A binder for this site on lactoylglutathione lyase from Alphaproteobacteria faced a mixed chemical problem. A strand offered backbone hydrogen bonds and both charges among its side chains, and it led into a helix where a greasy tryptophan sat among arginines. The starting design was a 70-residue minibinder. All structures and binding outcomes here came from a model, and none was measured.

Target: MSIKAIGHVGICVSDMDRSIRFWQDGMGFEVLRQSEFHGRSWRRILELEELDLHTRIIRRDHMTLELLAFDKPGHVGSAERRPMNQLGFTHLAVWVRDIDAVAKRVVEYGGAIVEETRTRFDHPRLKGQWLICTDPDGVRVELVEYPDGEGILEPA

Starting binder: VVVRVFPFNLDEDFDGEAEAEALAIMLALARDDDDDDDDDDDILRIKLPNGSWLTFTVDAKTGELEVEID

Predicted complex (target, then binder):
Amino acid sequence: MSIKAIGHVGICVSDMDRSIRFWQDGMGFEVLRQSEFHGRSWRRILELEELDLHTRIIRRDHMTLELLAFDKPGHVGSAERRPMNQLGFTHLAVWVRDIDAVAKRVVEYGGAIVEETRTRFDHPRLKGQWLICTDPDGVRVELVEYPDGEGILEPA
Amino acid sequence: VVVRVFPFNLDEDFDGEAEAEALAIMLALARDDDDDDDDDDDILRIKLPNGSWLTFTVDAKTGELEVEID
């Protein structure tokens, strides 16, 4: 098999300190590497005409993310939550034990809650709730709570 | 290709997979002689566990690789 492993998923961020506060301090990711990039070779690879790039490789459990802050040429786009049906990556799902406690942490650490997305289900074979929140740049984080570890895809 | 290294302990200062990968990448960039004289240096910096920075610089004029810890 030619593919050896999945490495990481990249997320462009508007402000590295703000994103680290959310992802590391709020969501429990650990910073594994901090790097900075400048020069023509990096500009060519990234297809940019200017470059002053700061990155953090962060990881929790099985998920590795790369946060990218482009001091040059600056980021494009806005922190408004993209339409869910816009092509591309849509969200990261996070299993939680106490969804309300996590939602409070999300807000405390610079994220936002999309309360109208809260969905409770109470079926004989499955109980729980879902809630969409965002990081500081509008990236969707889906909070998933199943009681007693009964989730279908919940890690052991 | 010329590598300049300031005094440091290789076993302690250069012992991670990320650092070895960065060195290999920047050495490859230094060996690429299709460069022109008007570009800026290629730079990669990695923060080490002790809080200092490991900096790889390929000089745009000479193609020399310089490695520093500060």

The binder's second strand paired with the target's Gln34, Glu36 and His38. Its first helix reached from target Arg33 to Trp42, and an aspartate-rich loop lay near target Arg40 and Arg43. Each mutant was made from the running best, initially this design, and compared with it. All mutations were in the binder.

The first mutant was p.Ile43Lys/p.Arg45Glu, in the second strand. Ile43 had packed against target His38 and hydrogen-bonded through its backbone to His38 and Trp42, while Arg45 had a backbone bond and a salt bridge to target Glu36. The predicted effect was strongly negative, and no reliable complex emerged. Glutamate may have repelled Glu36, and lysine may have suited the arginine-rich surroundings poorly.

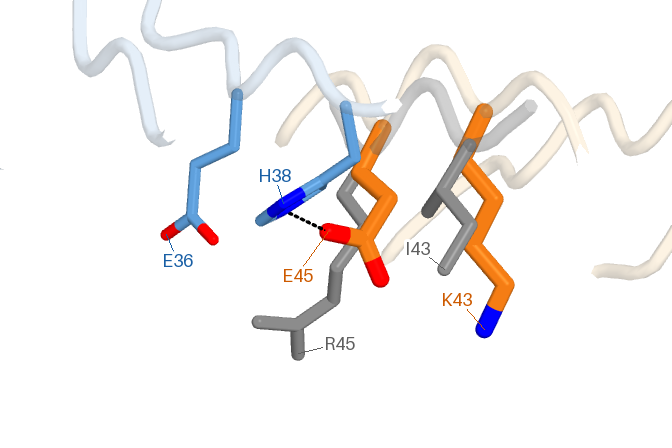
Mutations p.Ile43Lys/p.Arg45Glu beside target Glu36 and His38, with old side chains gray, new ones orange and target residues blue. Only one of the repeated predictions is pictured each time, with dashes for its possible hydrogen bonds; only those that persist from model to model count as bonds in the text.

In p.Ile43Trp/p.Lys47Gly, the isoleucine against target His38 was replaced along with Lys47, which had packed on target Gln34 and paired with its backbone. This mutant was predicted to bind more weakly, and its placement was uncertain. Tryptophan might have crowded the interface, or flexible glycine might have loosened the strand.

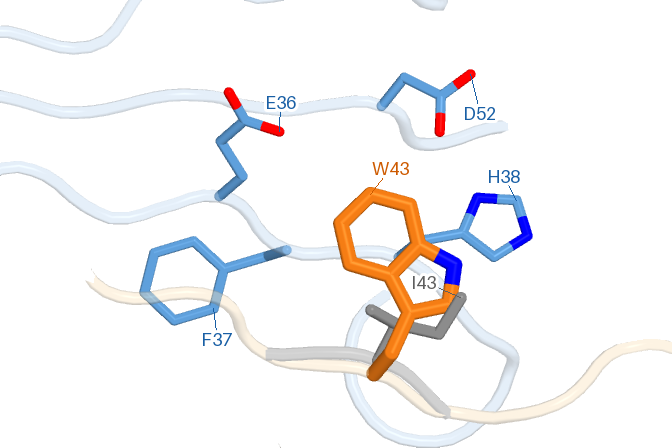
Mutation p.Ile43Trp with target Glu36, Phe37, His38 and Asp52.

The mutant p.Ile43Val/p.Ile46Val shortened the strand residues resting on target His38 and Arg33, respectively. Predicted binding was essentially unchanged. Both valines kept those contacts, although binder Met26 lost touch with target Trp42. Valine retains isoleucine's strand-favoring branched shape, which probably explained the tolerance. The mutations were not kept.

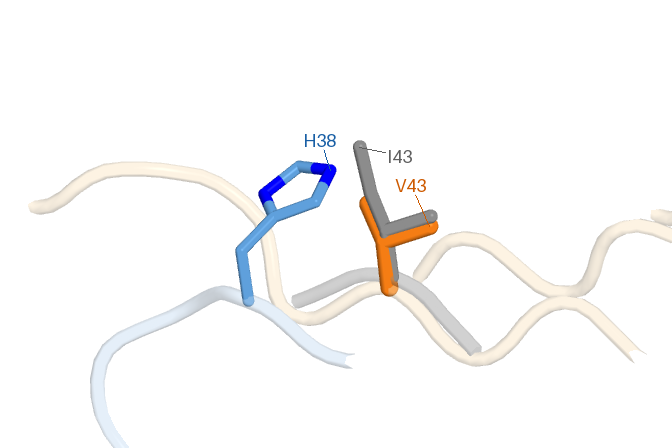
Mutation p.Ile43Val beside target His38.

With p.Met26Phe/p.Lys47Phe, aromatic rings replaced the helix methionine lying on target Trp42 and the strand lysine lying on target Gln34. The predicted effect was negative. The model could not place the binder with confidence, so it was only an inference that one or both rings fitted less easily than a flexible chain.

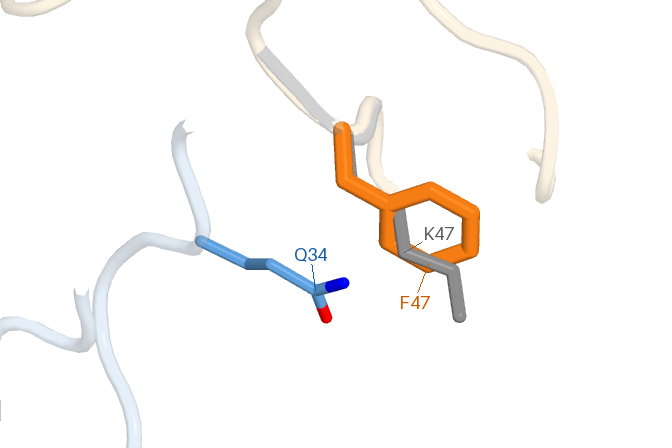
Mutation p.Lys47Phe beside target Gln34.

Next came p.Ala18His/p.Asp41Pro. Ala18, in the first helix, had packed on target Arg33, and loop residue Asp41 had only grazed target His38 and Gly39. The mutant was predicted to bind more tightly and became the running best. His18 kept the Arg33 contact and added a hydrogen bond to target Ser35, while Pro41 stayed at the fringe, now also brushing target Arg40. The new bond, a stiffer loop or both could have accounted for the gain.

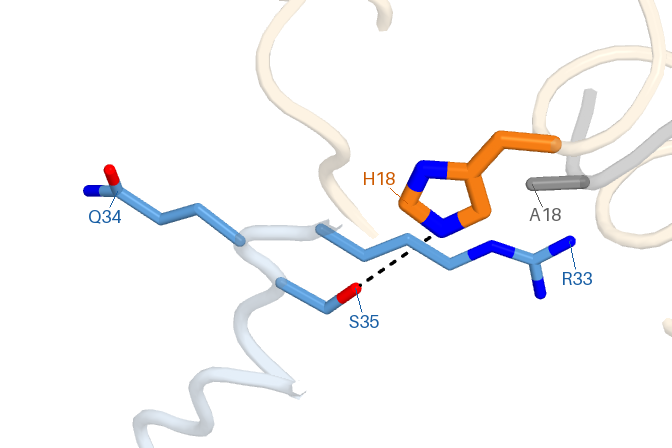
Mutation p.Ala18His with target Arg33, Gln34 and Ser35.

The pair p.Leu29Phe/p.Asp42Asn altered a helix leucine packed on target Ser41 and Trp42, and a strand aspartate hydrogen-bonded to Ser41 and the backbone of target Arg40 and Ser41. Binding was predicted to be much weaker. Phe29 left Trp42 and lay against target Ser41, Arg44 and Ile45, while Asn42 kept the hydrogen bonds. Binder Asp32 gained a salt bridge to Arg40, but the His18 bond to target Ser35 and binder Glu21's salt bridge to target Arg33 disappeared. The ring may have displaced the helix, and losing a negative charge at the start of the target's helix may also have hurt.

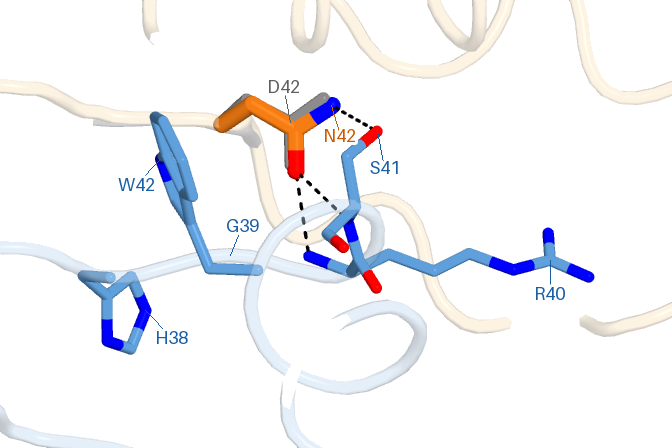
Mutation p.Asp42Asn with target His38, Gly39, Arg40, Ser41 and Trp42.

In p.Leu44Ala/p.Ile46Leu, both mutations fell in the second strand. Leu44 had packed against target Phe37 and Trp42, whereas Ile46 by now only skimmed target Gln34 and Ser35. The predicted effect was sharply negative, leaving no trustworthy binding geometry. Alanine probably left a gap beside the aromatic rings, though leucine's different branching at position 46 could have contributed.

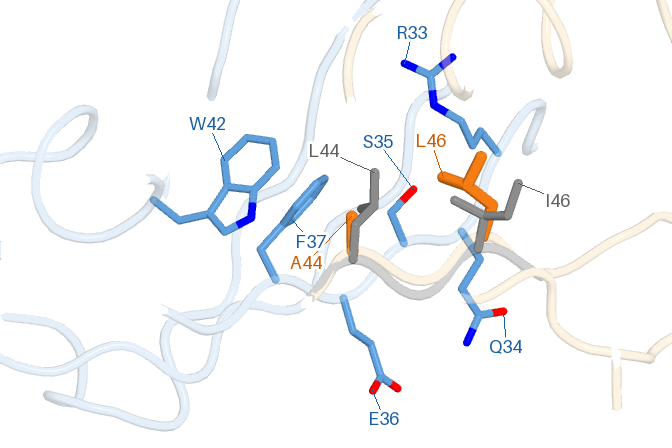
Mutations p.Leu44Ala/p.Ile46Leu with target residues Arg33 to Phe37 and Trp42.

The single mutation p.Asp34Pro replaced a loop residue that had no persistent target contact in the running best. Its predicted effect was positive, and it was carried forward. Pro34 made no steady contact either, but binder Asp38 gained a salt bridge to target Arg44 and binder Asp40 settled against target Gly39, while Leu44 lost contact with target Trp42. Proline may have restricted the loop to shapes that presented its acids to the arginines.

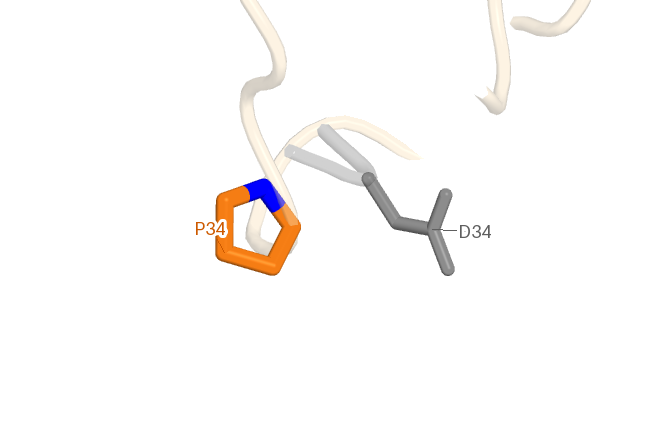
Mutation p.Asp34Pro, with no target residue near enough to draw.

The mutant p.Lys47Thr/p.Trp53Asn changed the lysine paired with target Gln34 and a third-strand tryptophan covering target Gln34 and Glu36. Weaker binding was predicted. Thr47 preserved the lysine's contacts, but Asn53 had no steady hold on the target. In the binder's loop, Asp36 and Asp38 lost salt bridges to target Arg44, and Asp32 gained one. Losing the broad tryptophan surface was a plausible cause, though it was not tested alone.

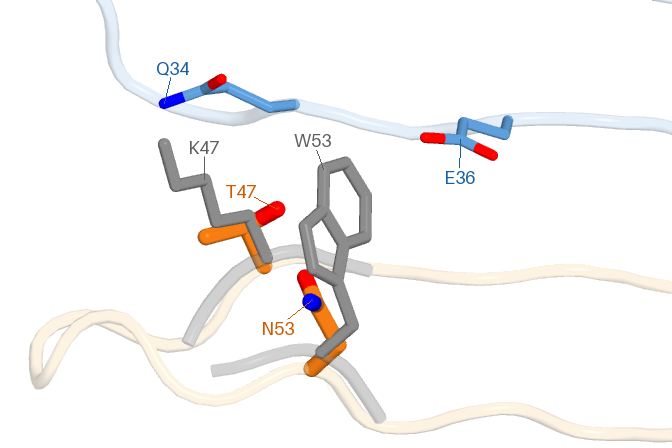
Mutations p.Lys47Thr/p.Trp53Asn with target Gln34 and Glu36.

For p.Ala20Lys/p.Asp70Thr, the positions lay in the first helix and the fourth strand, and neither had touched the target consistently. This mutant was predicted to bind more tightly and took over as the running best. The new residues also lacked steady target contacts, so the interface did not explain the gain.

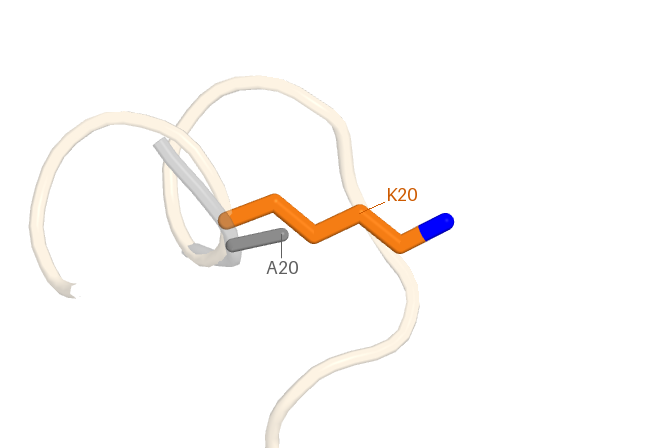
Mutation p.Ala20Lys, with no target residue within drawing range.

The combination p.Asp39Pro/p.Ile43Val changed a loop aspartate without lasting target contacts and the isoleucine on target His38. The predicted effect was neutral, and the running best stood. Val43 kept the packing and backbone bonds, Pro39 engaged nothing steadily, and binder Asp36 gained packing on target Arg40. Proline was evidently not helpful at every loop position.

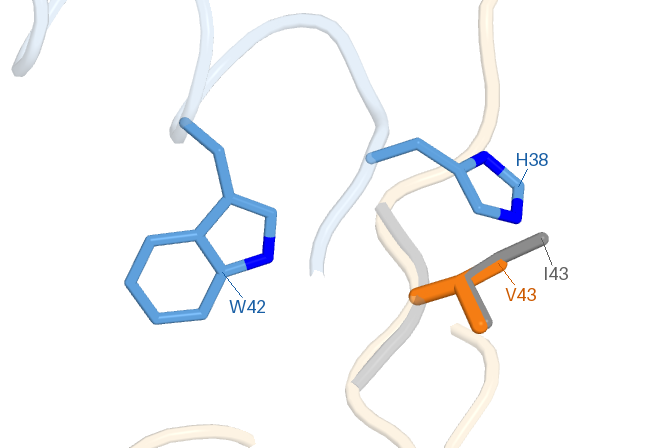
Mutation p.Ile43Val, from the pair with p.Asp39Pro, beside target His38 and Trp42.

Then p.Ile43Val was made alone, trimming the side chain against target His38. Predicted binding again hardly moved, so isoleucine stayed. Valine reproduced its contacts, and binder Asp40 added a backbone hydrogen bond to target Arg40. The extra carbon of isoleucine appeared dispensable.

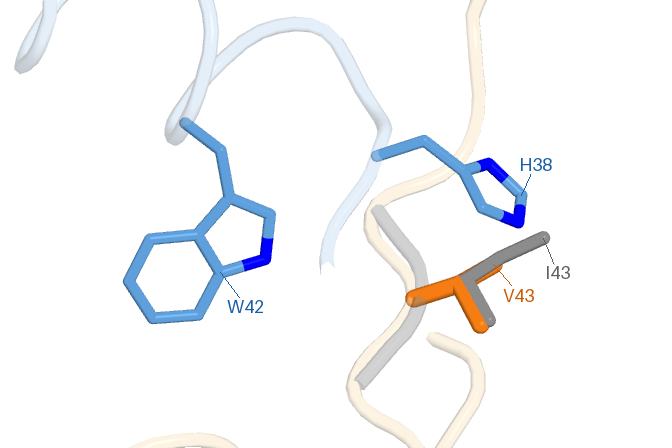
The lone mutation p.Ile43Val with target His38 and Trp42.

In p.Leu29Ile/p.Ile43Val, the same trim at the His38 contact accompanied a change to the helix leucine on target Ser41 and Trp42. The predicted effect was negative. Both new residues retained their partners, but binder Asp38 lost its salt bridge to target Arg44. Since Val43 alone had been neutral, Ile29 was the likelier cause, perhaps because branching next to the backbone suits a helix less well.

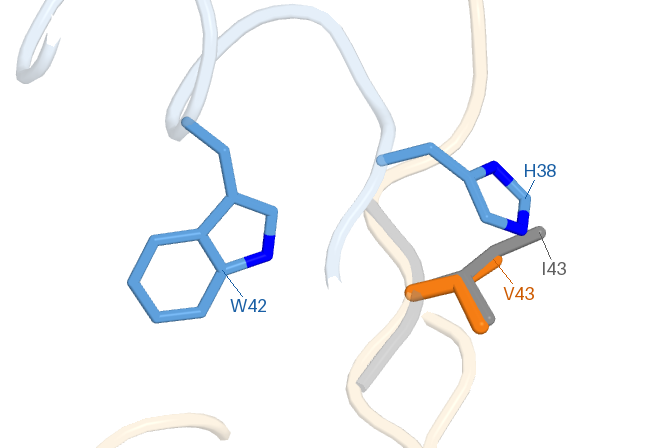
Mutation p.Ile43Val, from the pair with p.Leu29Ile, beside target His38 and Trp42.

The mutant p.Asp38Pro/p.Lys47Glu replaced a loop aspartate that had bridged to target Arg43 and Arg44, with packing and a backbone bond to Arg40, and the lysine on target Gln34. It was predicted to bind far more weakly. Pro38 had no stable target contact, binder Asp36 lost target Arg44, and binder Asp40 left target Gly39. Glu47 kept its Gln34 contacts and added a hydrogen bond. This pointed toward the loss of the loop's anchor, although the charge reversal at position 47 could not be excluded.

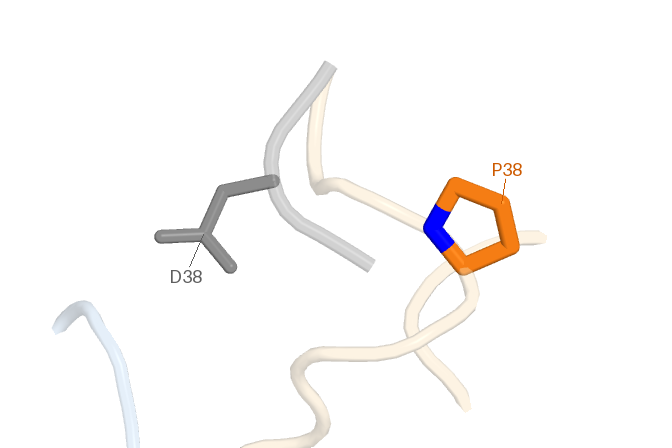
Mutation p.Asp38Pro, with the old binder laid onto the new pose and no target residue close enough to draw.

With p.His18Tyr/p.Arg45Gln, the helix histidine touching target Arg33 and Ser35 changed along with the strand arginine paired with target Glu36. The predicted effect was negative. Tyr18 reproduced the histidine's contacts, and Gln45 kept the backbone bond but could not form the salt bridge. That missing charge pair was the simplest explanation.

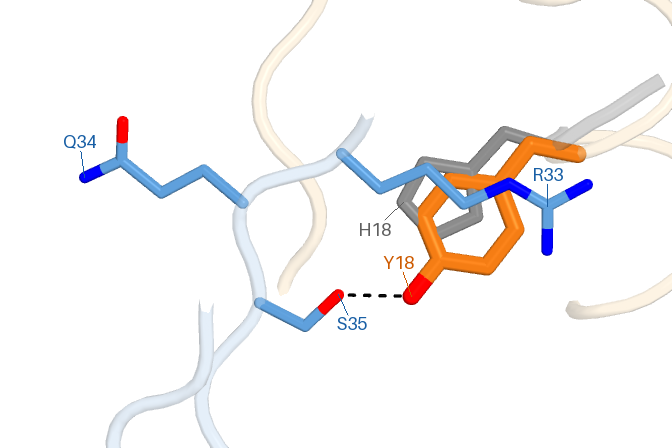
Mutation p.His18Tyr with target Arg33, Gln34 and Ser35.

The pair p.Asp38Glu/p.Ile43Trp enlarged the loop acid engaging target Arg40, Arg43 and Arg44 and the strand residue on target His38. This mutant was predicted to bind more weakly. Glu38 kept the Arg43 bridge and Arg40 packing but lost Arg44 and the backbone bond. Trp43 retained the isoleucine's contacts and also reached target Glu36. Binder Asp36 lost its salt bridges, while binder Asp35 found Arg40 and binder Asp40 moved from target Gly39 to His38. Either larger side chain may have disturbed the loop's fit.

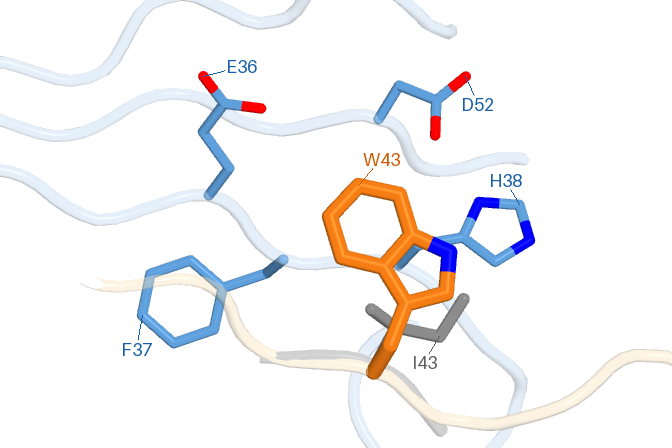
Mutation p.Ile43Trp, from the pair with p.Asp38Glu, beside target Glu36, Phe37, His38 and Asp52.

The best design overall carried p.Ala18His/p.Ala20Lys/p.Asp34Pro/p.Asp41Pro/p.Asp70Thr. It was predicted to bind much more tightly than the starting design, with a confidently modelled interface.

Final binder: VVVRVFPFNLDEDFDGEHEKEALAIMLALARDDPDDDDDDPDILRIKLPNGSWLTFTVDAKTGELEVEIT

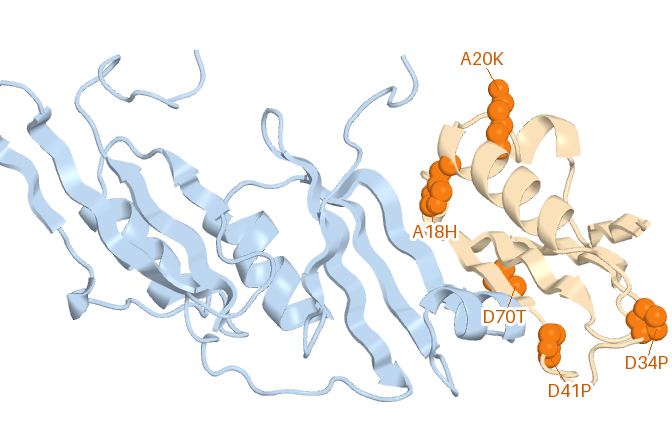
The whole final complex, with the target pale blue, the binder pale orange and side chains that differ from the start as orange spheres.

The predictions favored a binder strand paired with the target's backbone through positions 43, 45 and 47, with isoleucine or valine at 43 against His38 and arginine at 45 opposite Glu36. They favored aliphatic packing on target Trp42 from binder Ile25, Met26, Leu29 and Leu44, the last also meeting Phe37, with binder Trp53 covering target Gln34 and Glu36. Binder His18 and Glu21 supplied polar partners for target Ser35 and Arg33, and binder Asp42 for target Ser41. For the target's arginines, the preferred loop had aspartates at 36, 38 and 40, flanked by prolines at 34 and 41.

The changes to avoid, judged mostly from paired mutations, were added bulk at binder positions 26, 29 or 43, isoleucine at 29, small side chains at 44 or 53, loss of charge at 42 or 45, and replacement of Asp38 or Lys47.